An arginine on one helix of the target, an ArsR family transcriptional regulator from Gammaproteobacteria, lay where both chains of the starting antibody Fv converged. Beyond it ran an acidic helical patch and then a long loop. All structures and binding effects described here were computed, and only experiments could confirm them.

Target sequence: MTDISPSVDAVFGSRTAGQVMLFLEHYGEAHGRQIARAFDIPASMVHKQLKRLESGGLIVGRDVGRTRVFTWNPRSQTAKHLRLFLRAELDALPEDVIDRYFHERNRPRATGKPVEYVDGQKSTP

Starting design: VH: EVQLLESGPGLVKPSQTLSLTCTVSGGSINLGGYYWSWIRQHPGKGLEWIGYIGQGGITNYNPSLKSRVAMSVDTSKNQFSLTLSSVTAADTAVYYCARARLQSRSLRIWGQGTLVTVSS VL: DIQMTQSPSSLSASVGDRVTIACRASQSDDEYFNWYQQKPGKAPKLLIYAAILLKSGVPSRFSGSGSGTDFTLTISSVRPEDFATYFCQQSYNDVWTFGQGTKVDIK

The predicted pose of the binder on its target:
């Protein structure tokens, strides 16, 4: 797959690590299959990087059915500063590049019905 | 290059419903990671956030307007829309659509704006 | 209930001056604090995001600082093209709020 940010890849020493982090920052949360699909890479490679980041305390996972969903750890100052770096790296990419390489769609839930927020919670997934 | 363009009537009578549509070109309304937003600016005044429609069709509205606002997406036309009911002269403004990044809540791509005047 | 107070409401500056615009929020989240420039007849343009990060393509004479309730936009050496109105914006508890604006006139 095409390098999205050679600088990010160089810093982290892994294209997959860079892809995982940029995806997670752009979308805010993710599970491994989303990332694997978005970049057309083996799910096992993505899972390895997610586990590494979780073990380092940078991301936290929660189980949603049979899927583990990850977000940045809000209690980690390292993660906070890393997110600022990743935002700057995403900002350096042209908007059409972002839209072309991050393929996850913003689909309506329940066959096209809009959902509403209810005081800090989604009313429907 | 992603571009946004507002369309709708420039004149609306009091008590009627204001309807505006934002057409997205050079990009897709279906992409995640964004908030598809409406902002207005009263004549000679500052900016007021109206609301957004985001991932999964989730809407979030300015509490001061929530009872009168609805937003929707039409993916087949690559558009998102705003309705504002029961308008008064206080709703006269330039209306902007914009795309924001989810994680920074920064409004990065703006339409040119469309003036809507509420007058008898 | 979020209150955003931007000061001054207007100012005049000579080319080369340092300009400082302040924004005070009753409650804030630095991650979602942004600054915009708006020229007459145009849509706003993002300058600074996450309180301190310069948007790609914005001149380096612009900078953002602050945290908590007090935020500052600085233009280190004002140029003629910086004539515009500047707005702060934040999202706290997913309610998005703009400051009332600061009009900068260049002499």
């Amino acid at each position: 797959m095409t390098d999205i940010s050679p600088s990010v890849d160089a810093v982290f020493g892994s294209r997959t690590a860079g892809q995982v982090m940029l995806f997670l920052e752009h979308y805010g949360e993710a599970h491994g299959r989303q990332i694997a699909r978005a970049f057309d890479i083996p799910a096992s490679m993505v899972h390895k990087q997610l586990k590494r980041l979780e073990s380092g305390g940078l991301i936290v996972g929660r189980d949603v059915g049979r899927t583990r969903v990850f977000t940045w750890n809000p209690r980690s100052q390292t993660a906070k500063h890393l997110r600022l770096f990743l935002r700057a790296e995403l900002d350096a990419l042209p908007e059409d590049v972002i839209d072309r390489y991050f393929h996850e769609r913003n689909r309506p839930r329940a066959t096209g019905k809009p959902v509403e927020y209810v005081d800090g919670q989604k009313s429907t997934p | 290059e992603v571009q946004l363009l507002e369309s709708g009537p420039g004149l609306v009578k009091p008590s009627q419903t204001l309807s505006l549509t934002c057409t997205v070109s050079g990009g897709s309304i279906n992409l995640g990671g964004y908030y598809w937003s409406w902002i207005r600016q009263h004549p000679g005044k500052g900016l007021e956030w109206i609301g957004y429609i985001g991932q999964g069709g989730i809407t979030n509205y300015n509490p001061s307007l929530k009872s009168r606002v609805a937003m929707s997406v039409d993916t087949s036309k690559n558009q998102f829309s705003l309705t504002l009911s029961s308008v008064t002269a206080a709703d006269t403004a330039v209306y902007y659509c914009a795309r924001a990044r989810l994680q920074s809540r920064s409004l990065r791509i703006w339409g040119q704006g469309t003036l809507v005047t509420v007058s008898s | 209930d979020i209150q955003m107070t931007q000061s001054p409401s207007s100012l005049s500056a000579s080319v080369g001056d340092r300009v400082t615009i302040a924004c005070r929020a009753s409650q804030s989240d630095d991650e979602y604090f942004n600054w915009y420039q708006q020229k007459p007849g145009k849509a706003p343009k993002l300058l600074i995001y996450a309180a301190i990060l310069l948007k790609s393509g914005v001149p380096s004479r612009f900078s953002g600082s602050g945290s908590g309730t007090d935020f500052t936009l600085t233009i280190s050496s004002v140029r003629p093209e910086d004539f515009a109105t500047y707005f702060c914006q934040q999202s706290y508890n997913d309610v998005w709020t703009f400051g009332q604006g600061t009009k900068v006139d260049i002499k």

Binder residues are marked VH or VL and numbered sequentially along each chain, and unmarked residues belong to the target. At the start that arginine, Arg87, met VH Gln103, VL Glu31 and VL Tyr49. The acidic Asp91, Glu95 and Asp99 paired with basic binder side chains, while CDR-H1 bonded backbone to backbone with Glu104 and Asn106 in the loop. Each step was made on the parent sequence, meaning the best design up to that point, and compared with it.

Step 1 was VH Y34F in CDR-H1, where the tyrosine lay against His26 and Asp99 and hydrogen-bonded to the latter. Computed binding stayed about level, and the parent sequence was kept. The phenylalanine touched His26 and Ile98 in a shifted pose. VH Arg99 lost its salt bridge to Asp99 and VH Arg101 its bridge to Glu95, but VH Asn30 gained hydrogen bonds to His103 and Glu104, which may have offset the losses.

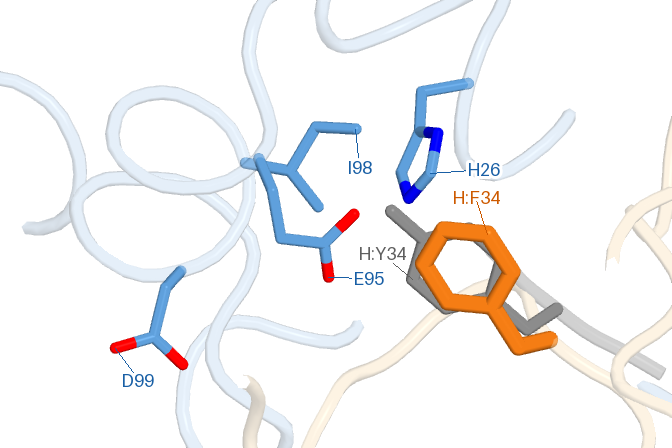
VH Y34F, with the old side chain in gray, the new one in orange, and target residues His26, Glu95, Ile98 and Asp99 in blue. In every panel, a dashed line is a polar contact in that particular model; the text follows the consensus of the predictions, so the two can differ.

Step 2, VH W36T, replaced a CDR-H1 tryptophan that had no consistent contact with the target. The variant ranked worse and was dropped. It could not be placed on the target with confidence. The large ring probably supported the fold of VH from within, a job threonine would be too small to do.

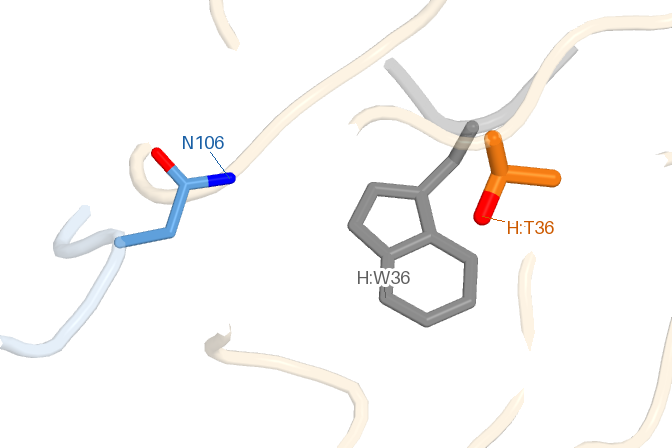
VH W36T overlaid on the parent's pose, with target Asn106.

In step 3, VL A50R changed a CDR-L2 alanine that only grazed Leu84 and Arg87. Computed binding went down sharply, so the alanine stayed. No reliable arrangement of the complex emerged. A long, positive side chain may have been both crowded by the helix and repelled by Arg87.

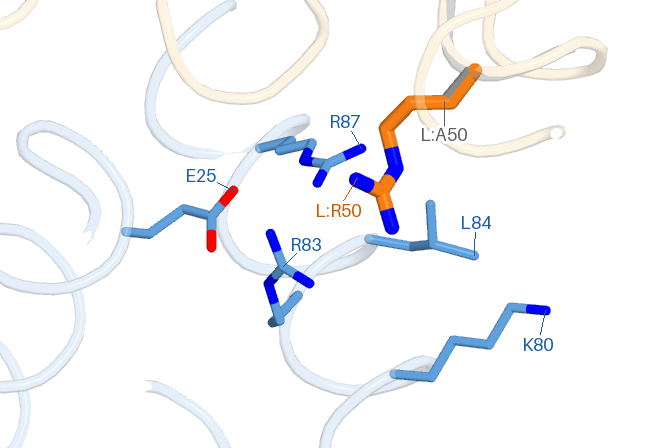
VL A50R overlaid on the parent's pose, with target Glu25, Lys80, Arg83, Leu84 and Arg87.

Step 4 made VH Q103T in CDR-H3. The glutamine rested against Glu25 and Gly28, and its backbone hydrogen-bonded to Arg87. The variant came out ahead in the prediction and became the parent sequence. Threonine kept the bond to Arg87 and the packing against Glu25, and added hydrogen bonds to both the side chain and the backbone of Glu25. Its hydroxyl, held close to the main chain, seemed better placed for this than the amide of a long, flexible glutamine.

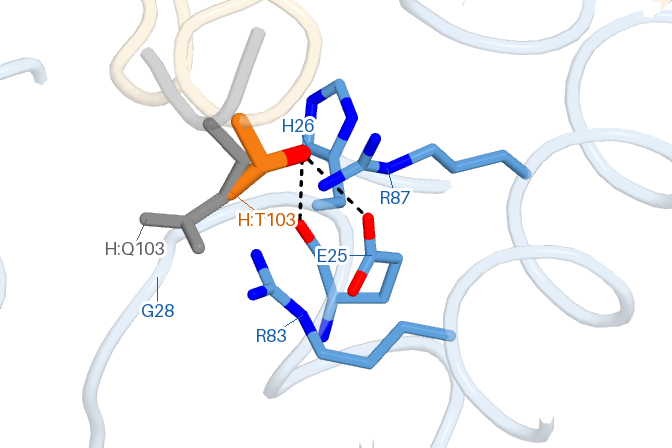
VH Q103T with target Glu25, His26, Gly28, Arg83 and Arg87.

Step 5 was VH G57W, at a CDR-H2 glycine that just brushed Asn106. This design was a better predicted binder, and the substitution was carried forward. The tryptophan lay along Asn106, Arg107 and Pro108 and hydrogen-bonded to the Asn106 backbone. Elsewhere, VH Ile58 reached Arg109 and VH Arg108 settled against Glu95. The broad ring probably helped by covering a stretch of loop that glycine had left exposed, and proline is often a good partner for an aromatic face.

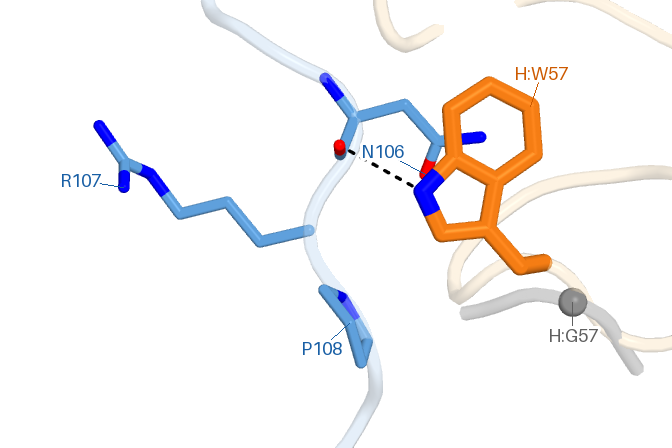
VH G57W with target Asn106, Arg107 and Pro108.

Step 6, VL A51G, removed the methyl group of a CDR-L2 alanine with no lasting hold on the target. The ranking hardly moved, and the alanine was retained. Glycine made no steady contact either, suggesting that the methyl mattered little to the interface.

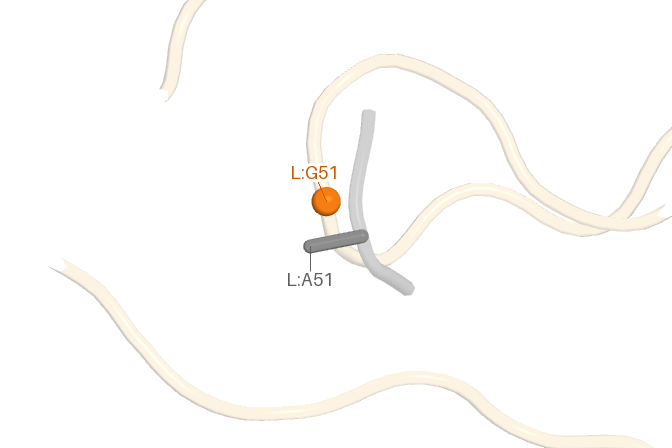
VL A51G, with no target residue near enough to be drawn.

Step 7 introduced VH G54S in CDR-H2, where the glycine backbone hydrogen-bonded to Asn106. The variant came out about even in the prediction and was not adopted. Serine preserved that bond, which needed no particular side chain. VH Gln55 and VH Leu102 picked up contacts with Tyr27, without evident benefit.

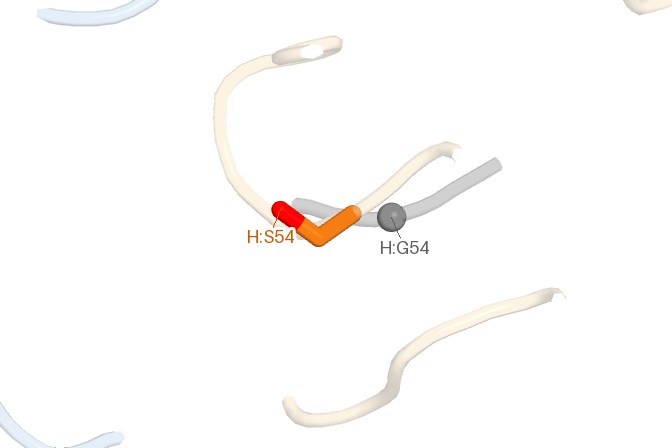
VH G54S, with no target residue close enough to appear.

Step 8 was VH L31F, at a CDR-H1 leucine that sat against Asp99 and His103. Computed binding went down, and the leucine remained. Phenylalanine touched the same residues, but Asp99 lost its packing with VH Tyr34 and its salt bridge with VH Arg99, and VH Val2 parted from Asp96. The bulkier ring apparently fitted at its neighbours' expense.

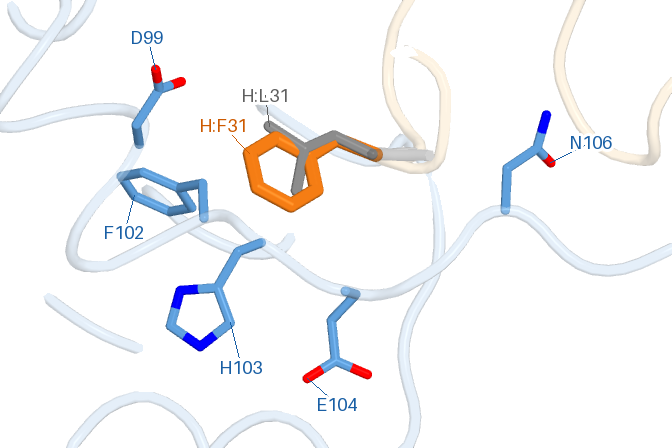
VH L31F with target Asp99, Phe102, His103, Glu104 and Asn106.

Step 9 combined VH G56W, VL Y32D and VL Y49F. VH Gly56 in CDR-H2 bonded to Asn106 through its backbone, and VL Tyr32 in CDR-L1 had no regular target contact. The framework residue VL Tyr49 lay against Arg87 and Asp91 and hydrogen-bonded to Asp91. The combination ranked better, and all three substitutions entered the parent sequence.

VH Trp56 kept the backbone bond, VL Asp32 found no steady partner, and VL Phe49 kept the packing without the hydrogen bond. VH Leu102 gained contact with Tyr27, while VH Ile58 left Arg109 and VL Glu31 lost its packing and salt bridge with Arg87. These contacts did not readily explain the gain, and no single substitution could be credited.

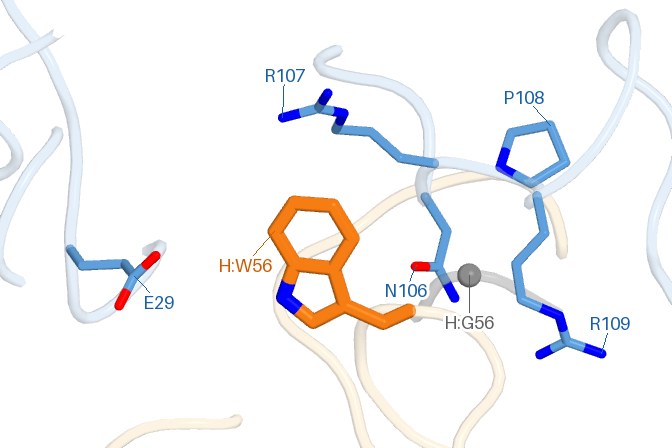
VH G56W with target Glu29, Asn106, Arg107, Pro108 and Arg109.

Step 10, VH G33A, added a methyl group to a CDR-H1 glycine in faint contact with His26 and Tyr27. The result was a far poorer predicted binder and was discarded. Alanine only skimmed those residues and Phe102, but the pose moved. The backbone bonds from VH Asn30 to Asn106 and from VH Gly32 to Glu104 disappeared, and VH Asn30 bonded to Arg105 instead. Glycine likely allowed a loop shape or a closeness of approach that the original backbone pairing required.

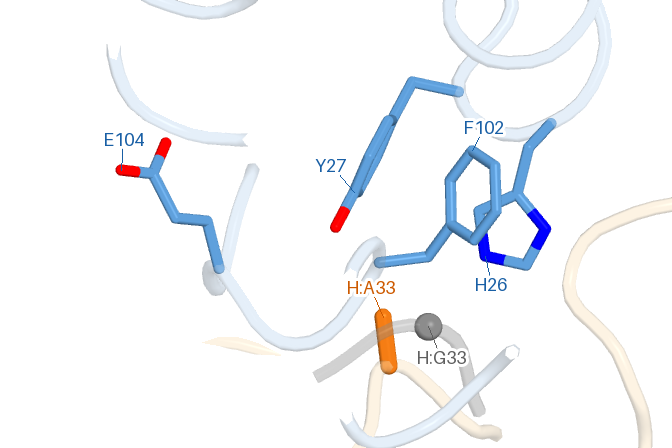
VH G33A with target His26, Tyr27, Phe102 and Glu104, the parent overlaid on the new pose.

Step 11 made VH L31N, exchanging the leucine against Asp99 and His103 for a polar residue of similar size. It came out far behind in the prediction and was not kept. In a shifted pose, asparagine made only glancing contact with Asp99, His103, Glu104 and Asn106. VH Asn30 lost its backbone bond to Asn106 and VH Tyr34 its packing against Asp99. New contacts from VH Trp56 and VL Glu31 did not compensate. Together with step 8, this suggested that both the shape and the nonpolar surface of leucine mattered.

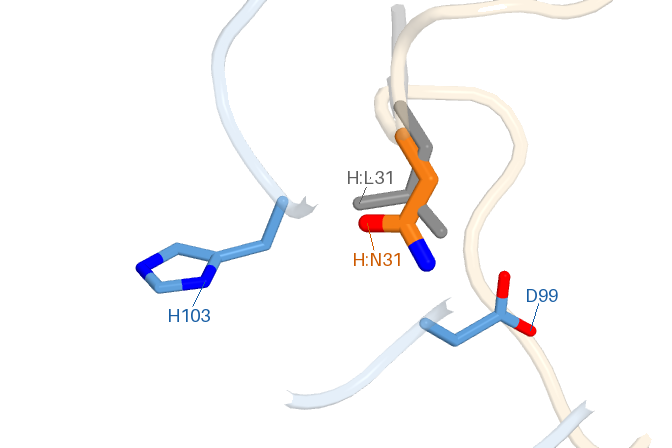
VH L31N with target Asp99 and His103, the parent overlaid on the new pose.

Step 12 joined VH G33A with the reversions VH W56G and VH W57G. In the parent, VH Gly33 lightly touched His26 and Tyr27, the VH Trp56 backbone bonded to Asn106, and VH Trp57 covered Asn106 through Pro108. Computed binding went down steeply, leaving the parent sequence in place. The binder shifted, the alanine brushed His26, Ile98 and Phe102, and both new glycines scarcely reached Glu104. VH Asn30 again lost its pairing with Asn106. Since VH G33A had been very costly alone, the effect of removing the tryptophans could not be separated out.

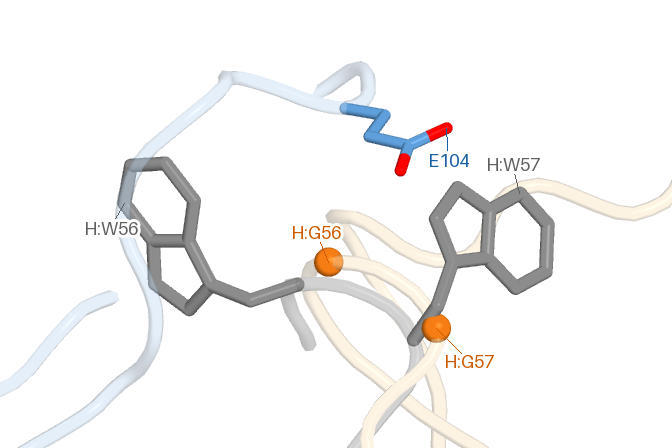
VH W56G and VH W57G with target Glu104, the parent overlaid on the new pose.

Step 13 comprised VH G32V, VH S104T and VL F49W. VH Gly32 paired with the Glu104 backbone, VH Ser104 in CDR-H3 grazed Arg87, and VL Phe49 rested on Arg87 and Asp91. The variant ranked far worse and was set aside. It gave no dependable pose from which to read contacts. A branched valine may have distorted CDR-H1, though crowding near Arg87 by either of the other substitutions was also possible.

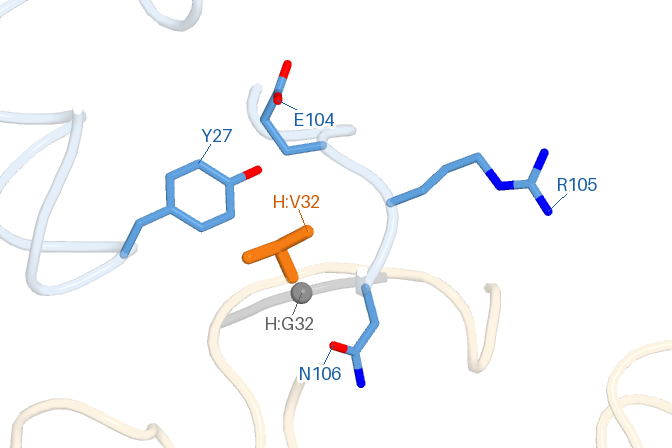
VH G32V overlaid on the parent's pose, with target Tyr27, Glu104, Arg105 and Asn106.

Step 14 brought together VH L31K, VH S104W and VL S56N. VH Leu31 touched Asp99 and His103, VH Ser104 lay at the edge of Arg87, and VL Ser56 in CDR-L2 met Asp91 through packing and a backbone hydrogen bond. This was a much poorer predicted binder, and none of the three was retained. The lysine formed a salt bridge with Asp99 and still touched His103, the tryptophan lay against Arg87 and Leu90, and the asparagine kept only the backbone bond. However, VH Tyr34 lost its hold on Asp99, as did VH Val2 on Asp96. The lysine may have competed with VH Tyr34 for Asp99, but its share of the loss was not isolated.

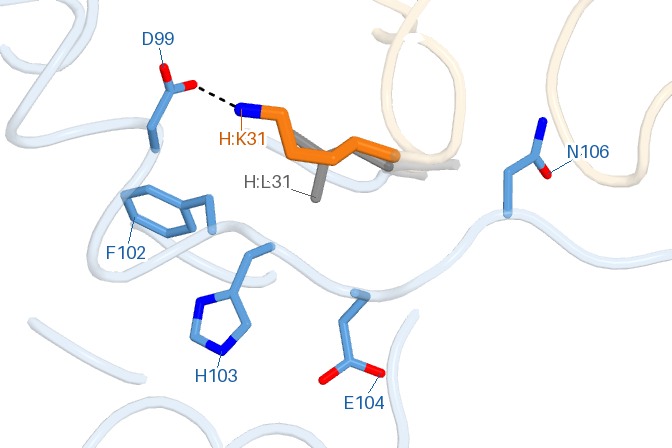
VH L31K with target Asp99, Phe102, His103, Glu104 and Asn106.

Step 15 was VH I109T, at a CDR-H3 isoleucine that leaned on Glu95. It came out behind in the prediction, so the isoleucine stayed. Threonine had no stable target contact, probably because it was too short and polar to cover the carbon stretch of the glutamate side chain.

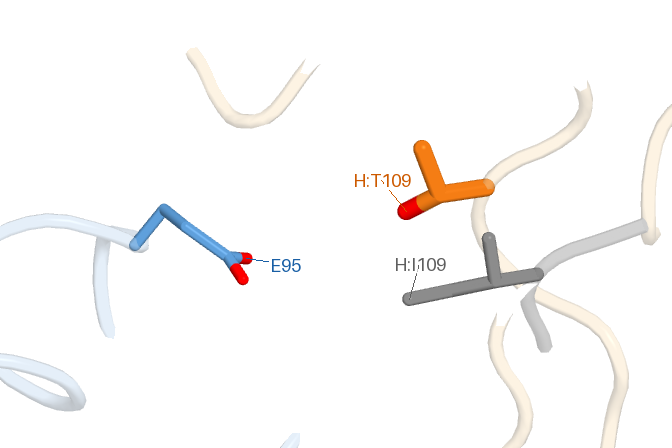
VH I109T with target Glu95.

The best design overall came from step 9 and carried VH G56W, VH G57W, VH Q103T, VL Y32D and VL Y49F. It ranked far better than the start, and its interface was predicted with confidence.

Final design: VH: EVQLLESGPGLVKPSQTLSLTCTVSGGSINLGGYYWSWIRQHPGKGLEWIGYIGQWWITNYNPSLKSRVAMSVDTSKNQFSLTLSSVTAADTAVYYCARARLTSRSLRIWGQGTLVTVSS VL: DIQMTQSPSSLSASVGDRVTIACRASQSDDEDFNWYQQKPGKAPKLLIFAAILLKSGVPSRFSGSGSGTDFTLTISSVRPEDFATYFCQQSYNDVWTFGQGTKVDIK

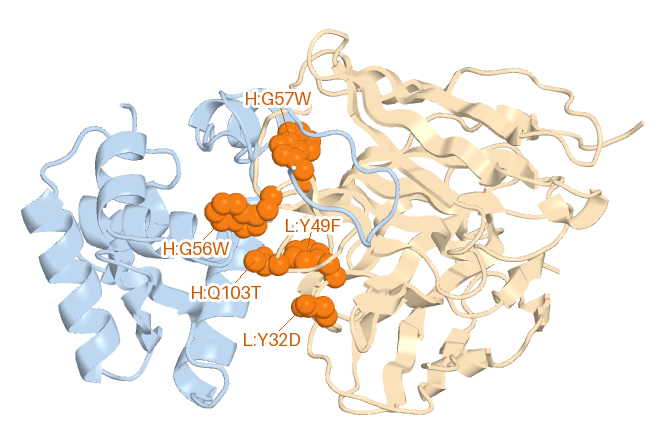
The whole final complex, with the target in pale blue, the binder in pale orange and the side chains that differ from the start as orange spheres.

Along the target's loop, the predictions favored backbone pairing of VH Asn30 and VH Gly32 with Asn106 and Glu104, a glycine at VH 33, and a large aromatic at VH 57 over Asn106 to Pro108. They preferred a medium-sized aliphatic residue at VH 31, against Asp99 and His103, and a short hydroxyl-bearing one at VH 103, beside Glu25. In the best model, the acidic patch was met by VH Arg99, VH Arg101, VH Arg108 and VL Lys55, none of which was varied. Nonpolar packing came from VH Ile109 on Glu95 and from aromatic rings at VH 34 and VL 49.

The predictions disfavored even a methyl at VH 33, a bulkier or polar residue at VH 31, an arginine at VL 50, and threonine in place of VH Trp36 or VH Ile109. New contacts generally failed to raise computed binding when they came at the cost of the CDR-H1 backbone pairing or the network around Asp99.